Client: An aspartate on a loop stands out beside a patch of leucines and methionine on my target, a DNA-binding FadR family transcriptional regulator from Acinetobacter.

The target sequence: MRSLGFVETRHGIGTFVKEQTVEQNFLLSNASLETINDIISLLELRISLESEAVFLASERRKQIHIDKMKAALEDFERHISSDANDGTVKADYDFHIAIAEASENQYFVDFLKYLGEKIIPRARVKSIEQSPENREEYLKAVHHDHVNIYNAIVDQDGLLARQMMRAHLSKSIKKFKQ

My starting 66-residue minibinder: SRREWIRQMAQYVREGQIDAETLAESIARQTGGSAESRREMEPLLRRYAETGDPDVVEELAEVAER

A model of the two together, with the target as the first chain:
């Protein structure tokens, strides 16, 4: 099974049509190479920006920032067993936005908000290869990483927070480079 | 638990994702540990990174609990 796009259609098939014009159901494992490369490129940028934002957040966070991060973590956890990605995508995004807010540098916040939820790869592609059990296991691992980052921020441990954020986002890159 | 967290974080050091010095300092911060405790943990973390020997990470956890 495969999909999508308009660009290769001298043979006329599928991928010539813009992703949304020809295809009504685009399977995640059939995401275009362009989409996958864009996800990876954005994750590379996110590593640079968010590893520094989390360092600043660890130094500058106040209780209101901690409360927002914790709320996002609880929201993520509530949606792990959901059939749809929407809840965990929003909660994932909200967690990263809350960290940017805790950095007290509005440029980090504005940049992430400009990009929106598409910074979360699951918002853009779904993996066909994930069974419900494998998807849940993956989301639990993401949640675990987020909790460890959160704890480093609460502890004002900027060096640990930076390294853990880099490791977390690097794991996401490796997943898409398979 | 703290011991389980230490085992998990030590694996990050073995994978080259967290510096041994950084993790030793973080553990000391959480446990109220001395500079001496931090100095003991750092070489244990480096040895674990080199060998993967679970006995080394258990010794690390014991030092952290002092």
């Amino acid at each position: 099974m495969r999909s999508l796009g308009f660009v290769e259609t001298r043979h006329g098939i599928g991928t010539f049509v813009k992703e949304q014009t020809v295809e009504q159901n685009f399977l995640l494992s059939n995401a275009s190479l362009e989409t996958i490369n864009d996800i990876i490129s954005l994750l590379e940028l996110r590593i640079s920006l968010e590893s520094e934002a989390v360092f600043l957040a660890s130094e500058r966070r106040k209780q209101i920032h901690i409360d927002k991060m914790k709320a996002a973590l609880e929201d993520f956890e509530r949606h792990i067993s959901s059939d749809a990605n929407d809840g965990t995508v929003k909660a994932d995004y909200d967690f990263h936005i809350a960290i940017a807010e805790a950095s007290e540098n509005q440029y980090f916040v504005d940049f992430l908000k400009y990009l929106g939820e598409k910074i979360i790869p699951r918002a853009r592609v779904k993996s066909i290869e994930q069974s419900p059990e494998n998807r849940e296991e993956y989301l639990k691992a993401v949640h675990h990483d987020h909790v460890n980052i959160y704890n480093a921020i609460v502890d004002q441990d900027g060096l640990l927070a930076r390294q853990m954020m880099r490791a977390h986002l690097s794991k996401s890159i490796k997943k898409f480079k398979q | 638990s703290r011991r389980e967290w230490i085992r998990q974080m030590a694996q990050y050091v073995r994978e080259g994702q967290i510096d041994a010095e950084t993790l030793a300092e973080s553990i000391a911060r959480q446990t109220g540990g001395s500079a001496e405790s931090r100095r003991e943990m750092e070489p244990l973390l480096r040895r674990y990174a080199e060998t993967g020997d679970p006995d080394v990470v258990e010794e690390l956890a014991e030092v952290a609990e002092r």

How do they meet?

Consultant: The structures and binding effects, however believable, are computed and not measured. The binder's first helix faces the target's His144, Asp145, Asn148, Met164 and Ala167. The following loop and second helix cover the target's Leu159, Leu160 and Gln163 and reach that aspartate, Asp157.

Client: What does R29E do?

Consultant: Predicted binding is far weaker. The binder's Arg29, in helix 2, forms a salt bridge with the target's Asp157, while the glutamate variant has no reliable docked arrangement. Acid facing acid probably causes repulsion. The starting design remains the template, the best so far.

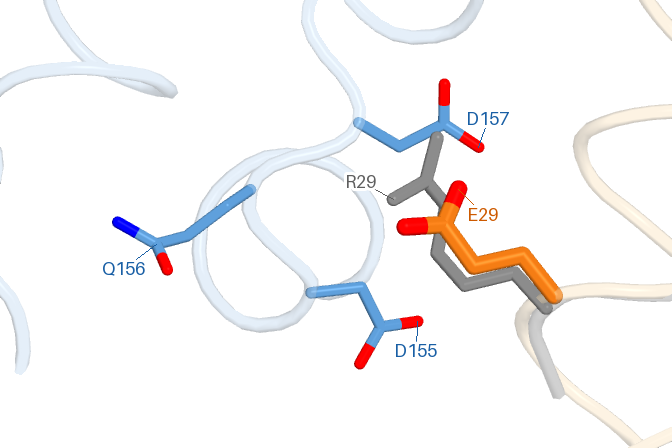
R29E overlaid on the earlier pose near Asp155, Gln156 and Asp157, with the old side chain gray, the new orange and target residues blue. Dashes in these pictures mark polar contacts in a single prediction; the text counts only contacts that most of the models share.

Client: And A61I?

Consultant: It scores above the template and replaces it. Neither residue at this helix 4 position keeps contact with the target, so the interface offers no explanation. Isoleucine may fill out the binder's own packing.

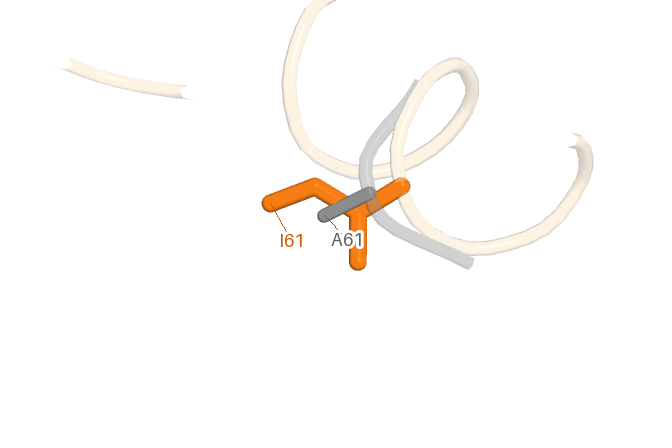
A61I, with no target residue close enough to draw.

Client: What about E59R, in the same helix?

Consultant: Predicted affinity is essentially unchanged, and Glu59 stays. The charge reverses, but neither side chain engages the target.

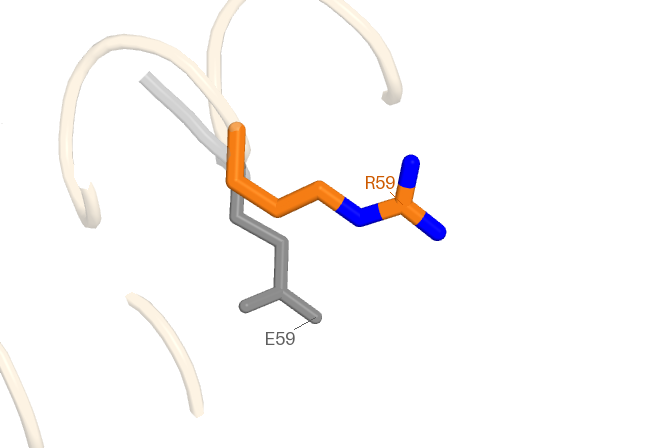
E59R, with no target residue nearby.

Client: How does T22V+P43A fare?

Consultant: The pair is computed to be favorable and joins the template. In helix 2, valine gives up threonine's hydrogen bond to the target's Gln163 but still rests against Leu159, Leu160 and Gln163, a largely greasy surface that should suit it. Elsewhere, the binder's Trp5 gains packing with Leu160, Tyr12 a hydrogen bond to Lys171, and Arg29 one to the Gln156 backbone. Position 43 makes no lasting target contact, though replacing proline could steady helix 3. Neither mutation can take the credit alone.

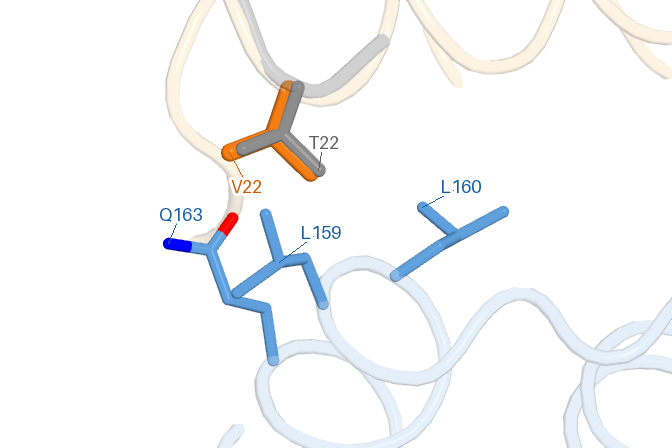
T22V beside the target's Leu159, Leu160 and Gln163.

Client: Does G33A matter?

Consultant: It scores level with the template and is set aside. This loop position stays off the target with or without the methyl group.

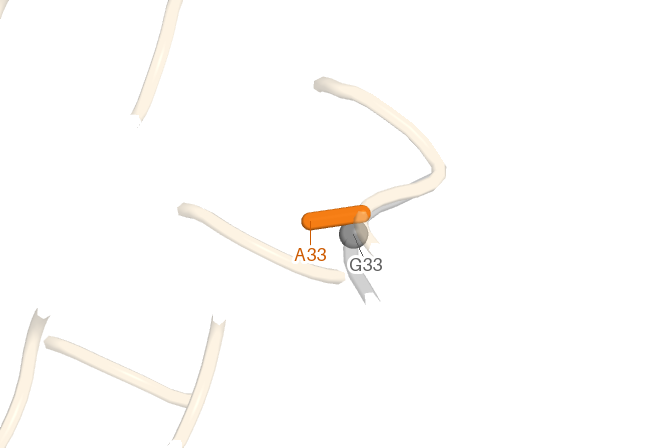
G33A, with no target residue in drawing range.

Client: And E25D?

Consultant: Predicted binding is about the same, so Glu25 remains. Although it lies in helix 2, neither the longer nor the shorter acid holds a target contact.

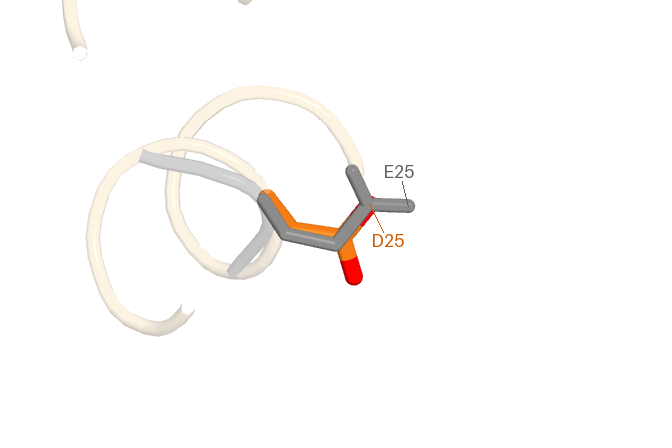
E25D, without any neighboring target residue.

Client: What happens with L23F?

Consultant: Predicted affinity is lower, so leucine stays. Leu23, in helix 2, has no persistent target contact, and phenylalanine only grazes the target's Leu160. The binder's Met9 gains packing with Asn148, but Trp5 leaves Leu160 and Arg29 loses its bond to Gln156. The ring may nudge the binder's helices out of position.

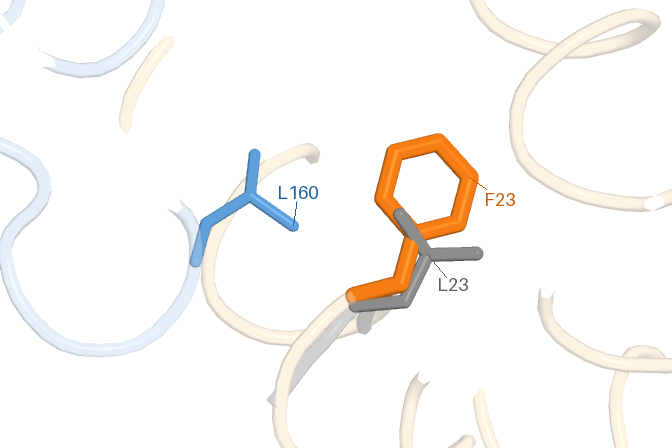
L23F near the target's Leu160.

Client: How about M9E+Q17Y?

Consultant: This variant scores below the template and is dropped. In helix 1, glutamate keeps methionine's contact with the target's Met164 and adds a hydrogen bond to Asn148. In the loop, tyrosine extends glutamine's contact with Ala167 to Ser170 and Lys171. The binder's Trp5 also meets Met164, while Arg29 loses its Gln156 bond. Placing a charge against methionine may be costly, but either mutation could be responsible.

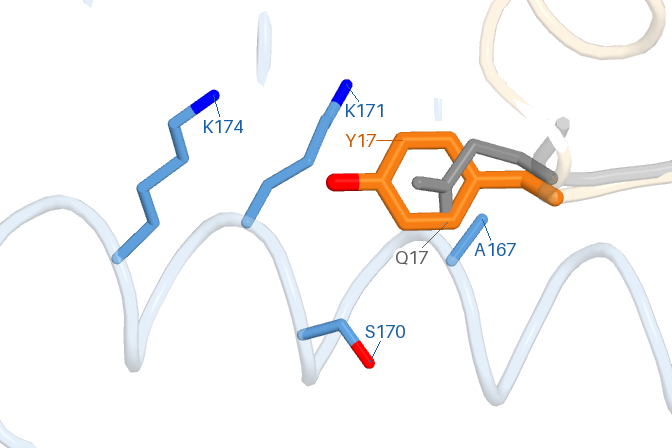
Q17Y with the target's Ala167, Ser170, Lys171 and Lys174.

Client: What does D19Y do?

Consultant: It is computed to be strongly unfavorable, and aspartate stays. The binder's loop residue Asp19 hydrogen-bonds to the target's Gln163 through both backbone and side chain. Tyrosine keeps the backbone bond and the packing but loses the side-chain bond, and new contact between the binder's Ile18 and Gln163 does not compensate. Aspartate may also cap the start of helix 2, which tyrosine would do poorly.

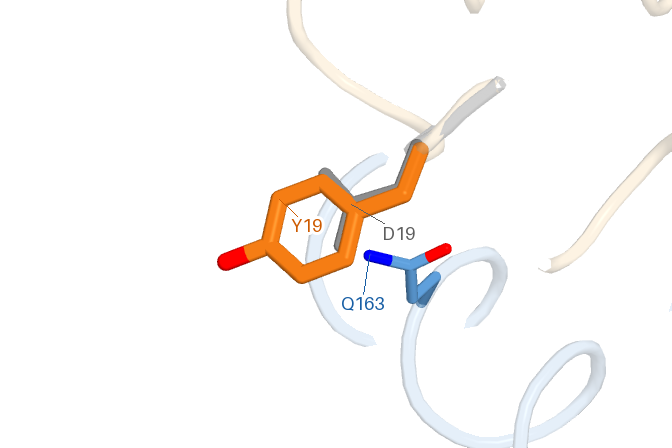
D19Y against the target's Gln163.

Client: And Q8M+S26T?

Consultant: Predicted binding is weaker, so neither is kept. In helix 1, methionine still lies against the target's His144 but loses glutamine's hydrogen bond to it. In helix 2, threonine preserves serine's bond to Asp157 and adds contact with Leu160. The binder's Trp5 loses Leu160, and Arg29 its Gln156 bond. Lost polar pairing and crowding are both plausible causes.

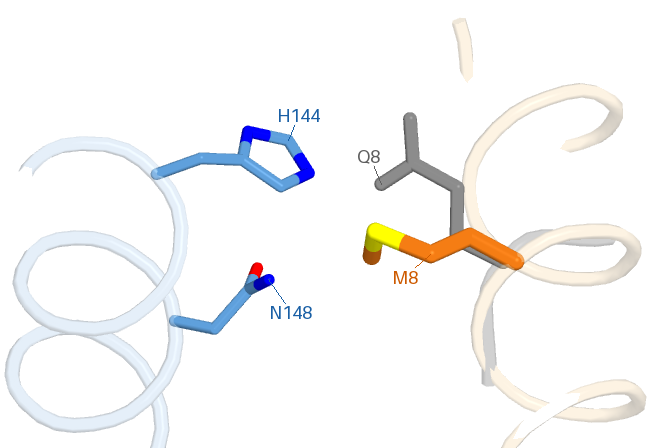
Q8M near the target's His144 and Asn148.

Client: What about Q8M+Y12W?

Consultant: Predicted affinity is lower, and the template stands. Methionine gives up the target's His144 and merely brushes Asn148. Further along helix 1, tryptophan lies against Asp145, Met164 and Ala167, without tyrosine's hydrogen bonds to Asp145 and Lys171. Both variants containing Q8M fall behind, which casts suspicion on it without isolating it.

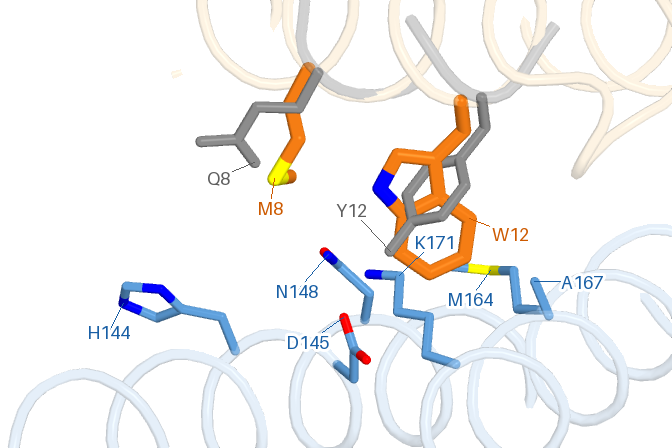
Y12W+Q8M among the target's His144, Asp145, Asn148, Met164, Ala167 and Lys171.

Client: How does S26L fare?

Consultant: It scores far below the template and is discarded. The binder's Ser26 hydrogen-bonds to the target's Asp157; with leucine, no convincing bound arrangement emerges. A bulky hydrocarbon probably crowds the aspartate while depriving it of a partner.

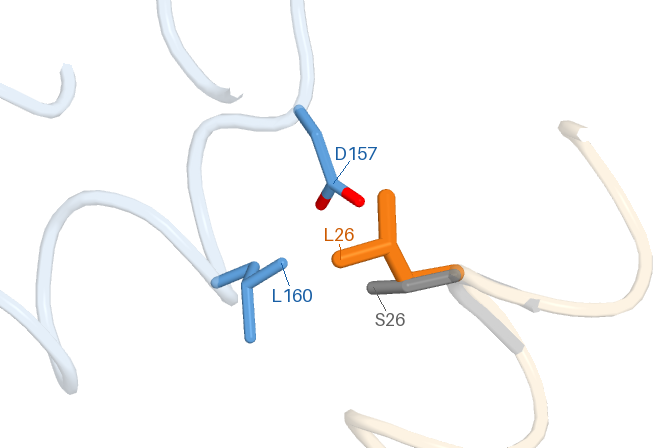
S26L overlaid on the earlier pose beside the target's Asp157 and Leu160.

Client: And Y12Q?

Consultant: Predicted binding hardly moves, and tyrosine is retained. Glutamine loses the hydrogen bonds to the target's Asp145 and Lys171 and only skims Ala167. Those contacts seem dispensable, so their loss alone is unlikely to explain the result for Q8M+Y12W.

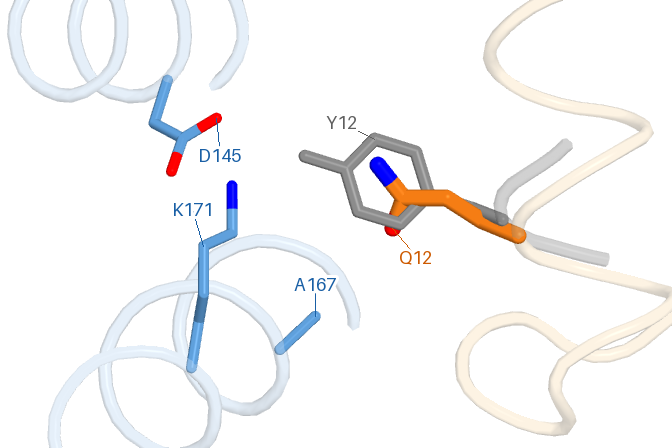
Y12Q with the target's Asp145, Ala167 and Lys171.

Client: What does Q8E do?

Consultant: Predicted affinity is higher, and this variant becomes the template. Glutamate keeps glutamine's packing and hydrogen bond with the target's His144 and adds a bond to Asn148. A carboxylate accepts hydrogen bonds well, which apparently outweighs the like charge of nearby Asp145 and the loss of the bond from the binder's Arg29 to Gln156.

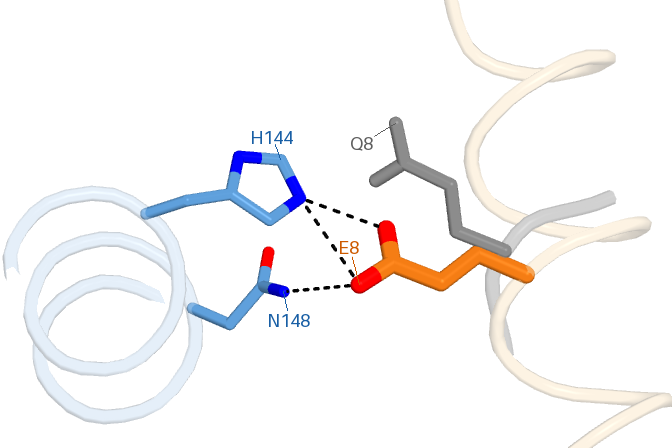
Q8E beside the target's His144 and Asn148.

Client: What about R29Q?

Consultant: It is computed to be neutral, so arginine stays. In this template, Arg29 rests on the target's Asp157 and bonds to the Asp155 backbone, whereas glutamine holds no target contact. That suggests R29E suffers from the added negative charge more than from losing arginine.

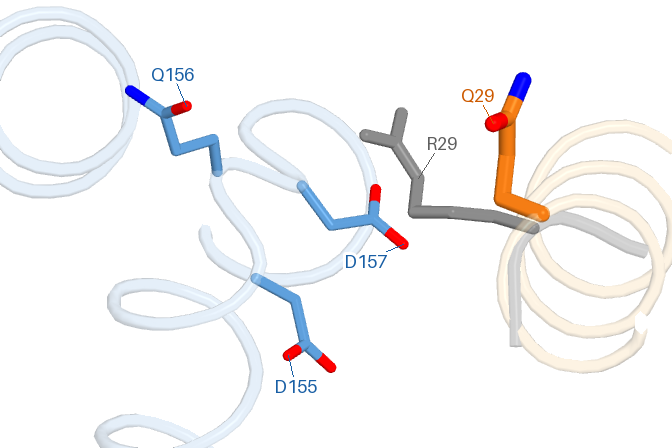
R29Q near the target's Asp155, Gln156 and Asp157.

Client: And M9Q?

Consultant: It scores about even with the template and is not adopted. Methionine packs against the target's Met164, while glutamine touches it and Asn148 only lightly. The binder's Trp5 picks up Met164 and a hydrogen bond to Asn148, Arg29 regains Gln156, and Glu8 loses Asn148. These shifts may cancel out.

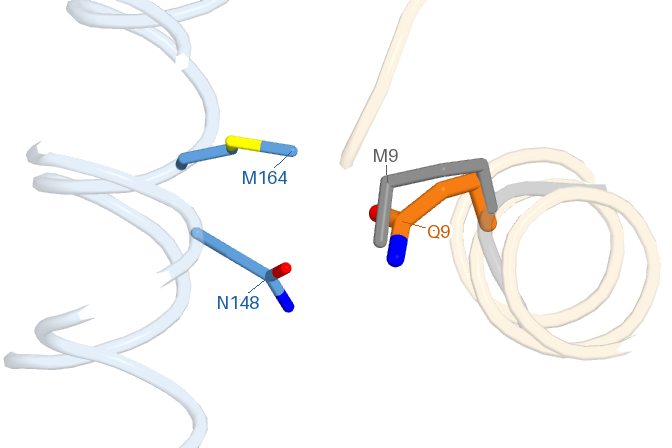
M9Q with the target's Asn148 and Met164.

Client: Which design is best overall?

Consultant: The one carrying Q8E+T22V+P43A+A61I. Its predicted binding is far stronger than the starting design's, and its interface is modelled with confidence.

Its sequence: SRREWIREMAQYVREGQIDAEVLAESIARQTGGSAESRREMEALLRRYAETGDPDVVEELIEVAER

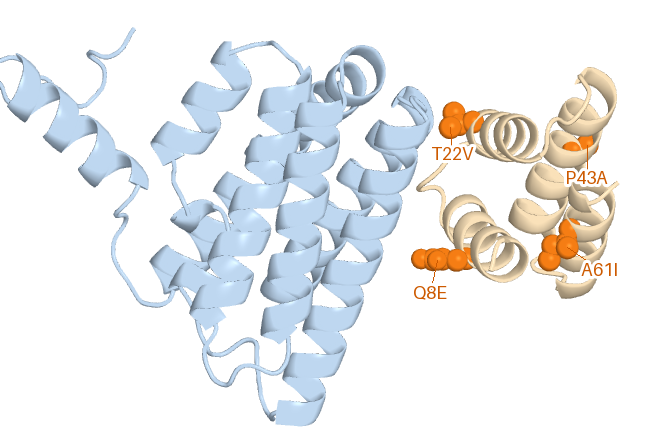
The final complex, with the target pale blue, the binder pale orange and side chains that differ from the start as orange spheres.

Client: So what does this target want from a binder?

Consultant: The predictions favor a nonpolar center with polar anchors around it. The binder's Trp5, Ile18 and Val22 cover the target's Leu160, though valine's benefit is seen only alongside P43A. Binder position 8 does best with glutamate facing His144 and Asn148, position 19 with aspartate bonding to Gln163, and position 26 with a small hydroxyl side chain for Asp157. Positions 9, 12 and 29 each tolerate glutamine. Away from the interface, isoleucine is preferred at 61.

The predictions disfavor an acid at 29, a bulky hydrophobe at 26, and aromatic rings at 19 or 23. Methionine at 8 is suspect, and extra contacts alone do not promise stronger predicted binding.